Client: The target is the Holliday junction resolvase RecU from Clostridium, with this sequence: MQNQGKKFEQDFYNSFLSSHKKVFIYRLRDSSSAWNIGEKGRFTISNMCDFIAFYKKLLLLELKSFRGKSCPFTNIKKHQVVEMYNSQKNCDDVKAFFIFNFRDLKETYAVNINYIYNIYTERTRKSVSLNFCKENGTLIGQEIKRTRYSYNLKKFLEDIA

The starting antibody Fv is: VH: QVKLVESGGGVVQPGRSLRLSCEASGFSVSSHAMHWVRQAPGKGLEWVAVIPRNGGNKYYADSVKGRFTISRDNSKNTVFMQMDSLRAEDTAVYYCHRRYGDDDYGSDYWGQGTLVTVSS VL: DIQMTQSPSTLSASVGDRVTITCRASQFIDDELAWYQQKPGKAPKLLIYKASTLESGVPSRFSGSGSETHFTLTISSLQPDDVATYYCQETYDLPYTFGQGTKVEIK

The two are predicted to dock like this:
């Protein structure tokens, strides 16, 4: 009974690890436990993104898995958008991406934070759409292997170079 | 001032190839998705192809998939369309189009078009 | 693929008339619809995007409305300069499909 988003994250992680000999990827763990110091111990620390990774540049990766043809902005945390954007803006060797997994369509796209930031802050849309991902992002191929997905990251890694 | 200028159209026999060019000025072709749209004589508009702003996966209309290849050369600020195995039904004016984007509303630009005629 | 159906195919009206062109999508496209004007020998010109937003420099007599599958372009008072062919285009999912066009004439 595993969360479909967690399955996507694990499959992506495994695929990234096997994609090239010179890669690094690390899952940033959210604290799911409140610190027990009165009411102050009830806060949860929220990370900038799901993964930090390396291939020629430092990669900040936020993964979203959902059904339908759009990811609503209500499912995207403002602090993640802003922090990832500023990290990329402030360092040429940092690249930040949202990875959108359209589960029922079996399509996955990497979209640079700059384009997400623009539509998020302009508030001209309510969501990140499939066509936006196609025009502004990199398709990440996928295939089912028994009961799990394998993601083809070759094109994504090439675009980083 | 944004400007798009197509070239490379002409009259060719079926089965032959042509390469269309779209030279951009006033912006970098690497900063926007770039489209080709065609219009057969006396007919409506048909979307043909797009190259994403990051140069990633290209998309094609089914009618041209496998025969046409969109590409670009950033150093020449030019988008290309290689058209192979041309057919009579490919006869059209071909437009280069920078479509308004979700982060660039009010910025929609077309070239003047270049005519491709495929006849024996 | 999404099919876009425009009506009417040809429309003839007098100067000053209110003109309405409709566009129907074969499936849900939210508000991802554009309207283009094309005069003979010219490239298309964007009038309306996101179903209802007027492009800069387009006369205010043009307006767009609708959502989901049914959309309307309205010219509140037809002018001689409005003689053209009008196309809707969905921008919801590739390939971005155009309607077949509506030719507007002055009688």
């Amino acid at each position: 009974m595993q969360n479909q988003g967690k399955k996507f994250e694990q499959d992506f992680y495994n695929s990234f690890l096997s994609s090239h000999k010179k890669v690094f990827i690390y899952r940033l763990r959210d604290s799911s436990s409140a610190w027990n110091i009165g009411e102050k111990g009830r806060f949860t620390i929220s990370n900038m993104c799901d993964f930090i990774a390396f291939y020629k540049k430092l990669l900040l990766l936020e993964l979203k898995s959902f059904r339908g043809k759009s990811c609503p902005f209500t499912n995207i945390k403002k602090h993640q958008v802003v922090e990832m954007y500023n990290s990329q803006k402030n360092c040429d060797d940092v690249k930040a991406f949202f990875i959108f997994n359209f589960r029922d369509l079996k399509e996955t796209y990497a979209v640079n934070i700059n384009y997400i930031y623009n539509i998020y802050t302009e508030r001209t849309r309510k969501s990140v759409s499939l066509n936006f991902c196609k025009e502004n992002g990199t398709l990440i191929g996928q295939e089912i292997k028994r009961t799990r997905y394998s993601y083809n990251l070759k094109k994504f890694l090439e675009d980083i170079a | 001032q944004v400007k798009l200028v197509e070239s490379g159209g002409g009259v060719v026999q079926p089965g032959r190839s042509l390469r269309l060019s779209c030279e951009a000025s006033g912006f970098s072709v690497s900063s926007h998705a770039m489209h080709w749209v065609r219009q057969a004589p006396g007919k409506g508009l048909e979307w043909v192809a797009v190259i994403p702003r990051n140069g990633g996966n290209k998309y094609y209309a089914d009618s041209v998939k496998g025969r046409f290849t969109i590409s670009r050369d950033n150093s020449k600020n030019t988008v290309f369309m290689q058209m192979d195995s041309l057919r009579a039904e490919d006869t059209a004016v071909y437009y280069c189009h920078r479509r308004y984007g979700d982060d660039d509303y009010g910025s929609d630009y077309w070239g003047q078009g270049t005519l491709v005629t495929v006849s024996s | 693929d999404i099919q876009m159906t425009q009506s009417p195919s040809t429309l003839s009206a007098s100067v000053g008339d209110r003109v309405t062109i409709t566009c129907r999508a074969s499936q849900f496209i939210d508000d991802e619809l554009a309207w283009y004007q094309q005069k003979p020998g010219k490239a298309p010109k964007l009038l309306i995007y996101k179903a209802s937003t007027l492009e800069s420099g387009v006369p205010s007599r043009f307006s767009g409305s609708g959502s989901e599958t049914h959309f309307t372009l309205t010219i509140s008072s037809l002018q001689p300069d409005d003689v053209a062919t009008y196309y809707c285009q969905e921008t919801y999912d590739l390939p971005y499909t155009f309607g077949q066009g509506t030719k507007v004439e002055i009688k």

Consultant: All structures and binding outcomes discussed here are computed, not measured.

Client: Numbering each chain sequentially, does a variant with light-chain D93E and Y96V bind less or more avidly than the starting design?

Consultant: Far less avidly, the prediction says. In CDR-L3, D93 forms salt bridges with the target's K69 and K134, while Y96 lies against target N131 and E135 and hydrogen-bonds to E135. The variant has no reliable docked structure. Glutamate keeps the charge, but valine loses both ring and hydroxyl, so Y96V is the likelier cause.

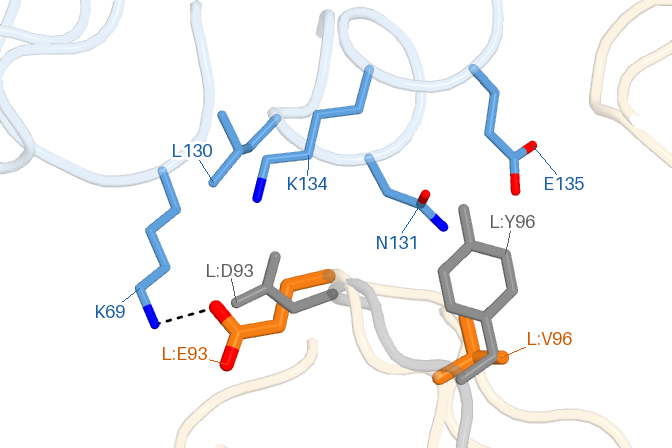
Light-chain D93E and Y96V near target K69, N131, K134 and E135, with old side chains gray, new ones orange and target residues blue. In every panel, a dashed line is a polar contact in that particular model; a bond that most other predictions lack is treated as absent in the text.

Client: Are heavy-chain Y59W and light-chain Y92T harmful or helpful?

Consultant: Neither, by prediction, so the starting design stays. In CDR-H2, tryptophan keeps Y59's packing on target K134 and also reaches target Y109. Threonine gives up Y92's packing on target K69 and only grazes target N131. A gain may offset a loss, or both may matter little.

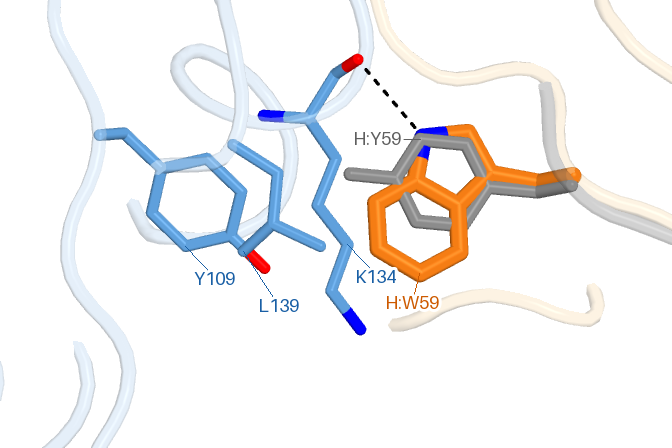
Heavy-chain Y59W with target Y109, K134 and L139.

Client: Does binding improve with heavy-chain N57H and light-chain Y96K?

Consultant: No, predicted binding declines sharply, with no trustworthy placement on the target. N57, in CDR-H2, normally rests on target L139. Lysine at 96 could in principle pair with target E135, but a flexible charged chain may be a poor substitute for a ring. The histidine could also be responsible.

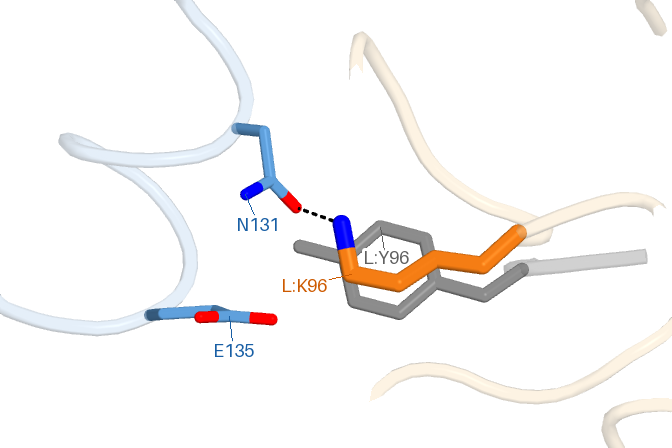
Light-chain Y96K with target N131 and E135.

Client: With heavy-chain G101E and light-chain Y92R, is binding less or more avid?

Consultant: Far less avid in the model, which finds no convincing complex. Arginine replaces the ring that lies on target K69. G101 has no steady target contact, but glycine permits unusual backbone angles, which CDR-H3 may need to position its neighbors.

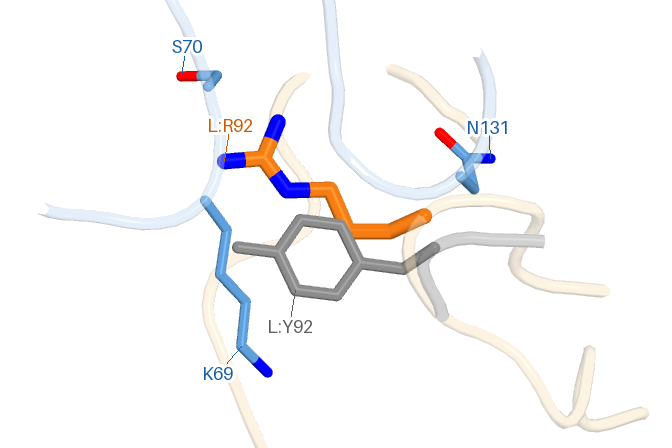
Light-chain Y92R with target K69, S70 and N131.

Client: Is light-chain Y92R together with light-chain T91V harmful or helpful?

Consultant: Helpful, the prediction suggests, and this becomes the best design so far. V91 keeps the hydrogen bond to target N131, which uses the backbone and needs no threonine hydroxyl. R92 only brushes target K69 and N131, while light-chain K50 gains a hydrogen bond to the backbone of target T124. These contacts don't clearly explain the gain, but arginine's acceptance here points to G101E as the previous variant's problem.

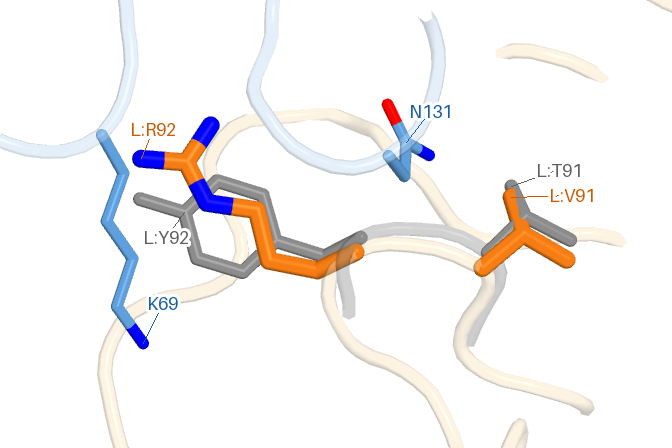
Light-chain Y92R and T91V with target K69 and N131.

Client: Against that design, does binding improve with heavy-chain G55R and light-chain Y96N?

Consultant: No, computed binding declines. Asparagine hydrogen-bonds to target N131 but loses tyrosine's packing and its bond to target E135, and light-chain V91 loses its backbone bond too. R55, in CDR-H2, merely skims target K155, E158 and D159. New light-chain contacts, from Q27 to target K69 and from D93 to target L130 and K134, apparently don't compensate.

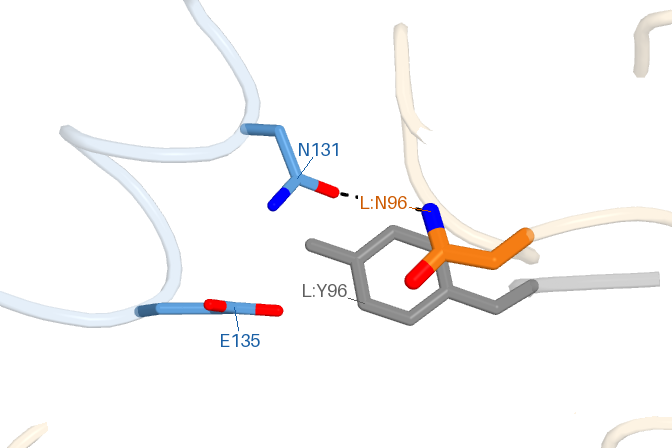
Light-chain Y96N with target N131 and E135.

Client: Do heavy-chain N54Y and light-chain D30E make binding less or more avid?

Consultant: Less avid, as modelled. N54 in CDR-H2 has only a glancing contact with target D159, whereas tyrosine packs against target Y115 and D159. Neither acid at position 30 in CDR-L1 touches the target steadily. The contacts leave the decline unexplained.

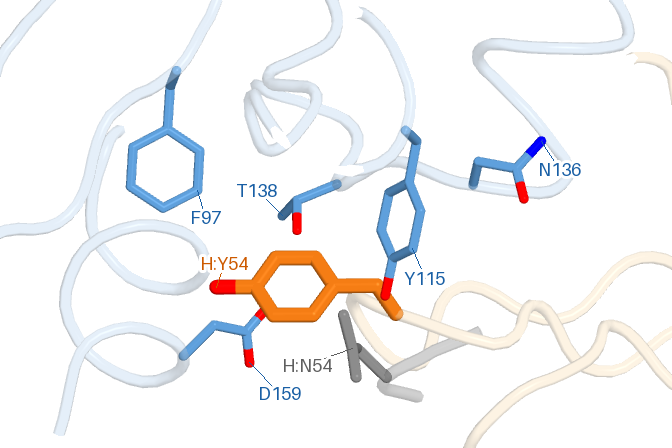
Heavy-chain N54Y with target Y115, N136, T138 and D159.

Client: Are heavy-chain R99L and light-chain Y96V harmful or helpful?

Consultant: Very harmful, by prediction, leaving no dependable binding position. R99 in CDR-H3 forms a salt bridge with target E135, and Y96 hydrogen-bonds to the same carboxylate. Two hydrophobic replacements would deprive that charge of two partners, which is probably costly.

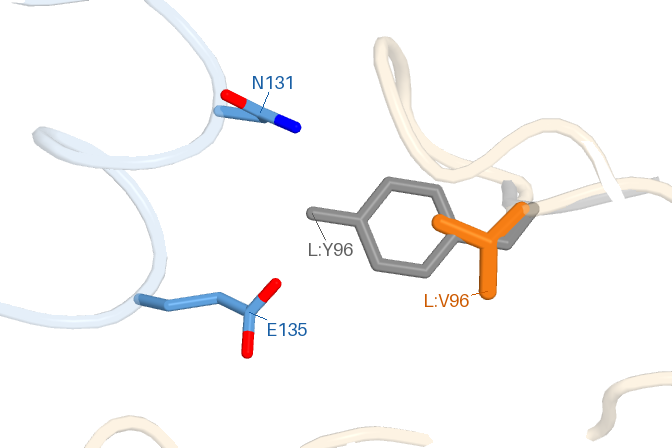
Light-chain Y96V laid onto the earlier design's pose, with target N131 and E135.

Client: Does binding improve with heavy-chain R53G and Y59K?

Consultant: No, it is expected to fall steeply, and the docking becomes uncertain. R53 in CDR-H2 packs on target Y115 and N136, hydrogen-bonds to N136, and makes a backbone-to-backbone bond with target E135. Glycine removes that side chain and may loosen the loop. Lysine at 59 also swaps a ring for a like charge beside target K134, so either could contribute.

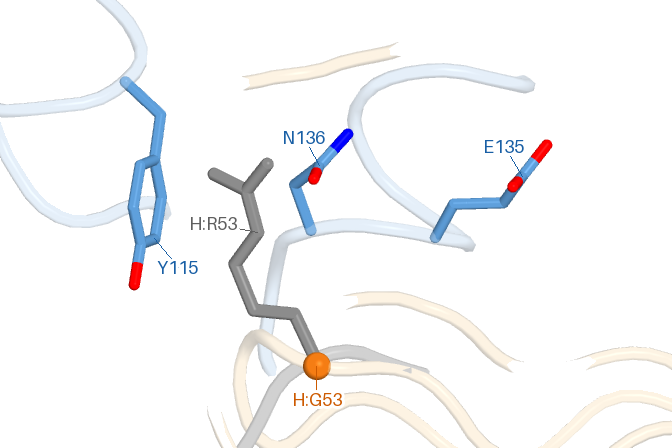
Heavy-chain R53G laid onto the earlier design's pose, with target Y115, E135 and N136.

Client: With light-chain D30S and R92F, is binding less or more avid?

Consultant: Less avid, according to the prediction. Phenylalanine restores packing on target K69, but light-chain K50 loses its bond to the backbone of target T124. Position 30 still has no steady contact. Removing its negative charge might matter near a basic part of the target, but that is speculative.

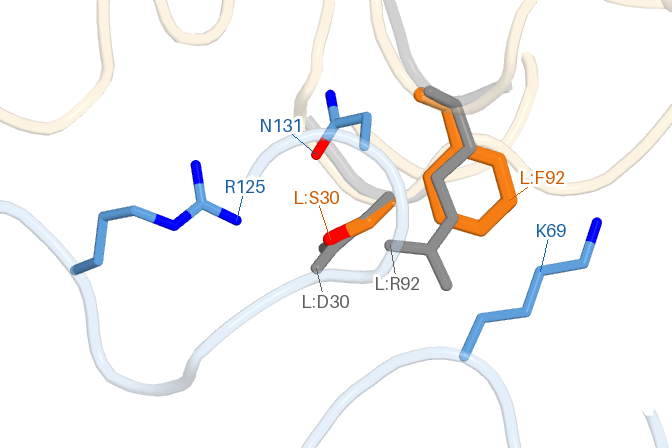
Light-chain R92F and D30S with target K69, R125 and N131.

Client: Are heavy-chain Y59D and light-chain Y96P harmful or helpful?

Consultant: Strongly harmful in the model, with no credible complex. Aspartate might attract target K134, but it lacks the broad face that tyrosine or tryptophan lays against that lysine. Proline at 96 cannot donate a hydrogen bond to target E135 and may distort CDR-L3.

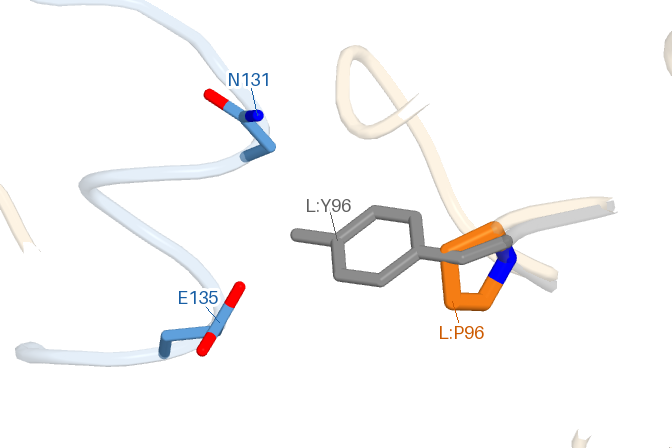
Light-chain Y96P laid onto the earlier design's pose, with target N131 and E135.

Client: Does binding improve with heavy-chain N54G and D103F?

Consultant: No, predicted binding declines. D103 in CDR-H3 rests on target N118, and phenylalanine extends that to target Y115, I119, F132 and N136. G54 just grazes target N136, and heavy-chain P52 gains packing on target K134. However, two hydrogen bonds disappear: heavy-chain H35 to target E135, and light-chain K50 to target T124. The bulky ring or a looser CDR-H2 may shift the fit.

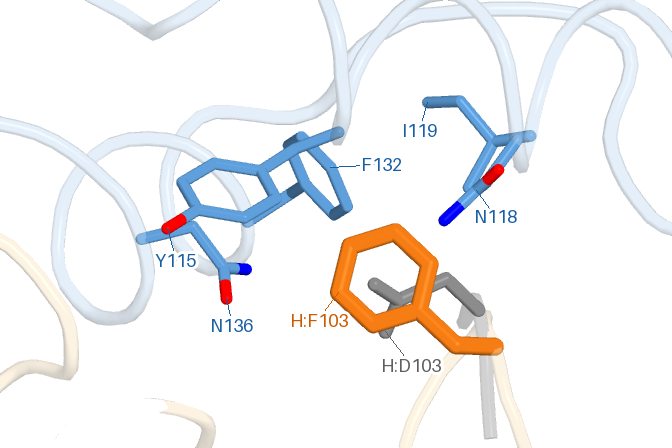
Heavy-chain D103F with target Y115, N118, I119, F132 and N136.

Client: Do light-chain R92Y and Y96P make binding less or more avid?

Consultant: Far less avid, as computed, and no docked arrangement is reliable. Tyrosine at 92 is compatible with the starting complex, where it lies on target K69. Suspicion therefore falls mainly on proline, which again removes Y96's contacts with target N131 and E135.

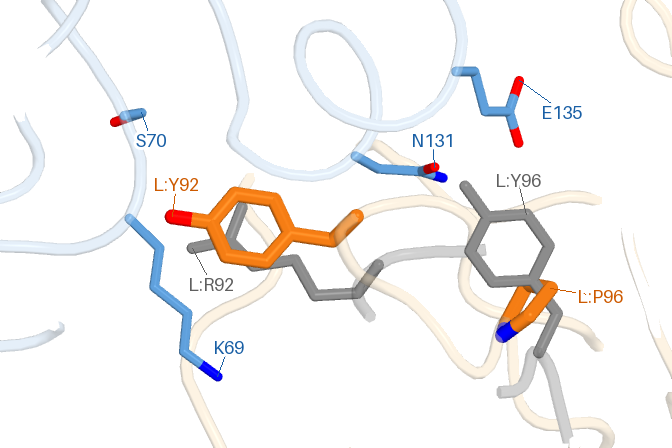
Light-chain R92Y and Y96P with target K69, S70, N131 and E135.

Client: Are heavy-chain A33P and light-chain K50I harmful or helpful?

Consultant: Helpful, by prediction, and both carry forward into the new best design so far. Proline keeps alanine's packing on target E135 and may stiffen CDR-H1. In CDR-L2, K50 bonds to the backbone of target T124 but puts a positive charge beside target R125. Isoleucine gives up that bond and packs on both residues, plausibly relieving repulsion. Heavy-chain D102, D103 and Y105 also gain packing on target I119, F132 and E122, respectively. The two mutations' shares cannot be separated.

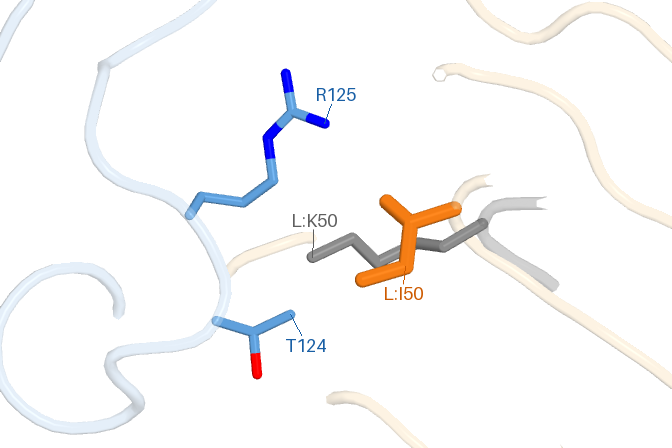
Light-chain K50I with target T124 and R125.

Client: Compared with that design, does binding improve with heavy-chain N54P and G56S?

Consultant: Yes, modelled binding improves, so this becomes the best design so far. In the preceding design, N54 hydrogen-bonds to target T138 and the backbone of target G137. Proline instead packs on target N136 and G137. S56 turns a faint contact with target K155 into packing and hydrogen-bonds to target D159. Heavy-chain Y105 stops packing on target R125, and light-chain I50 on target T124. A firmer CDR-H2 with a new polar contact may outweigh these losses.

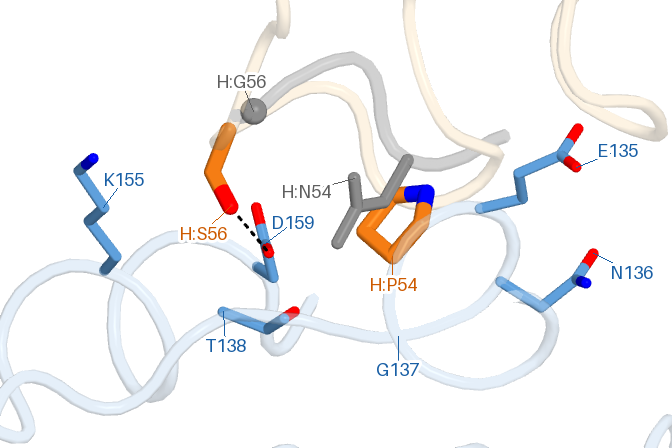
Heavy-chain N54P and G56S with target N136, G137, T138, K155 and D159.

Client: With heavy-chain R53L and light-chain L94F, is binding less or more avid?

Consultant: Far less avid, the prediction says, with no well-defined complex. Leucine cannot reproduce R53's side-chain hydrogen bond to target N136, and phenylalanine may crowd the spot in CDR-L3 where L94 meets target K134. Both variants that replace R53 fare badly, though neither isolates it.

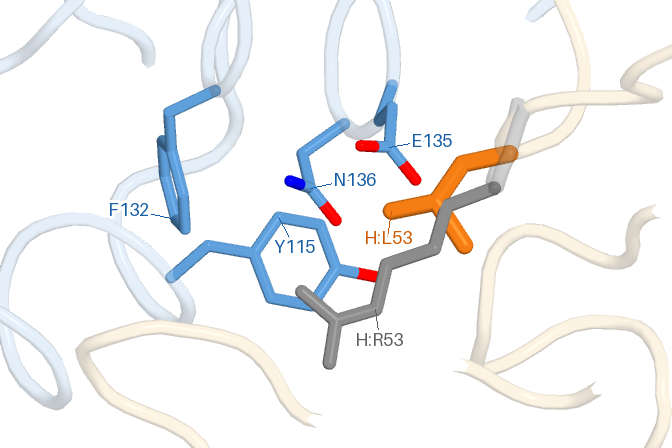
Heavy-chain R53L laid onto the earlier design's pose, with target Y115, F132, E135 and N136.

Client: Which design is best overall?

Consultant: The one with heavy-chain A33P, N54P and G56S and light-chain K50I, T91V and Y92R. It is predicted to bind far better than the start, with a confidently modelled interface: VH: QVKLVESGGGVVQPGRSLRLSCEASGFSVSSHPMHWVRQAPGKGLEWVAVIPRPGSNKYYADSVKGRFTISRDNSKNTVFMQMDSLRAEDTAVYYCHRRYGDDDYGSDYWGQGTLVTVSS VL: DIQMTQSPSTLSASVGDRVTITCRASQFIDDELAWYQQKPGKAPKLLIYIASTLESGVPSRFSGSGSETHFTLTISSLQPDDVATYYCQEVRDLPYTFGQGTKVEIK

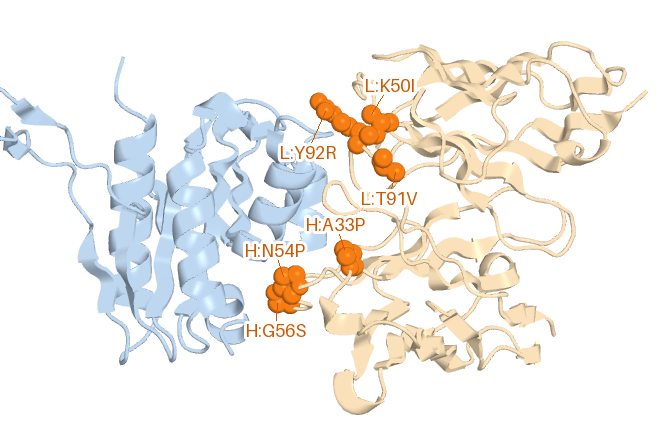
The final complex, with the target pale blue, the binder pale orange and side chains that differ from the start as orange spheres.

Client: What does this target want from a binder?

Consultant: The predictions favor surrounding target E135 with polar partners: heavy-chain R99 for a salt bridge, and heavy-chain H35 and light-chain Y96 for hydrogen bonds. Every variant that replaces Y96 fares worse, although each carries a second mutation. Alongside, they favor heavy-chain R53 against target Y115 and N136, and an aromatic at heavy-chain 59 with light-chain L94 against target K134.

The target's basic residues suit acids: heavy-chain D102 and light-chain D31 and E32 at R125, and light-chain D93 at K69. The favored pairs of mutations bring a hydrophobic side chain to light-chain 50, prolines to heavy-chain 33 and 54, a small hydrogen-bond donor to heavy-chain 56, and valine and arginine to light-chain 91 and 92.

The predictions argue against stripping polar partners from target E135 or N136 and, more tentatively, against replacing heavy-chain G101. They also caution against adding bulk just to touch more of the target, since the variants with new rings at heavy-chain 54 or 103 gain packing yet lose predicted affinity.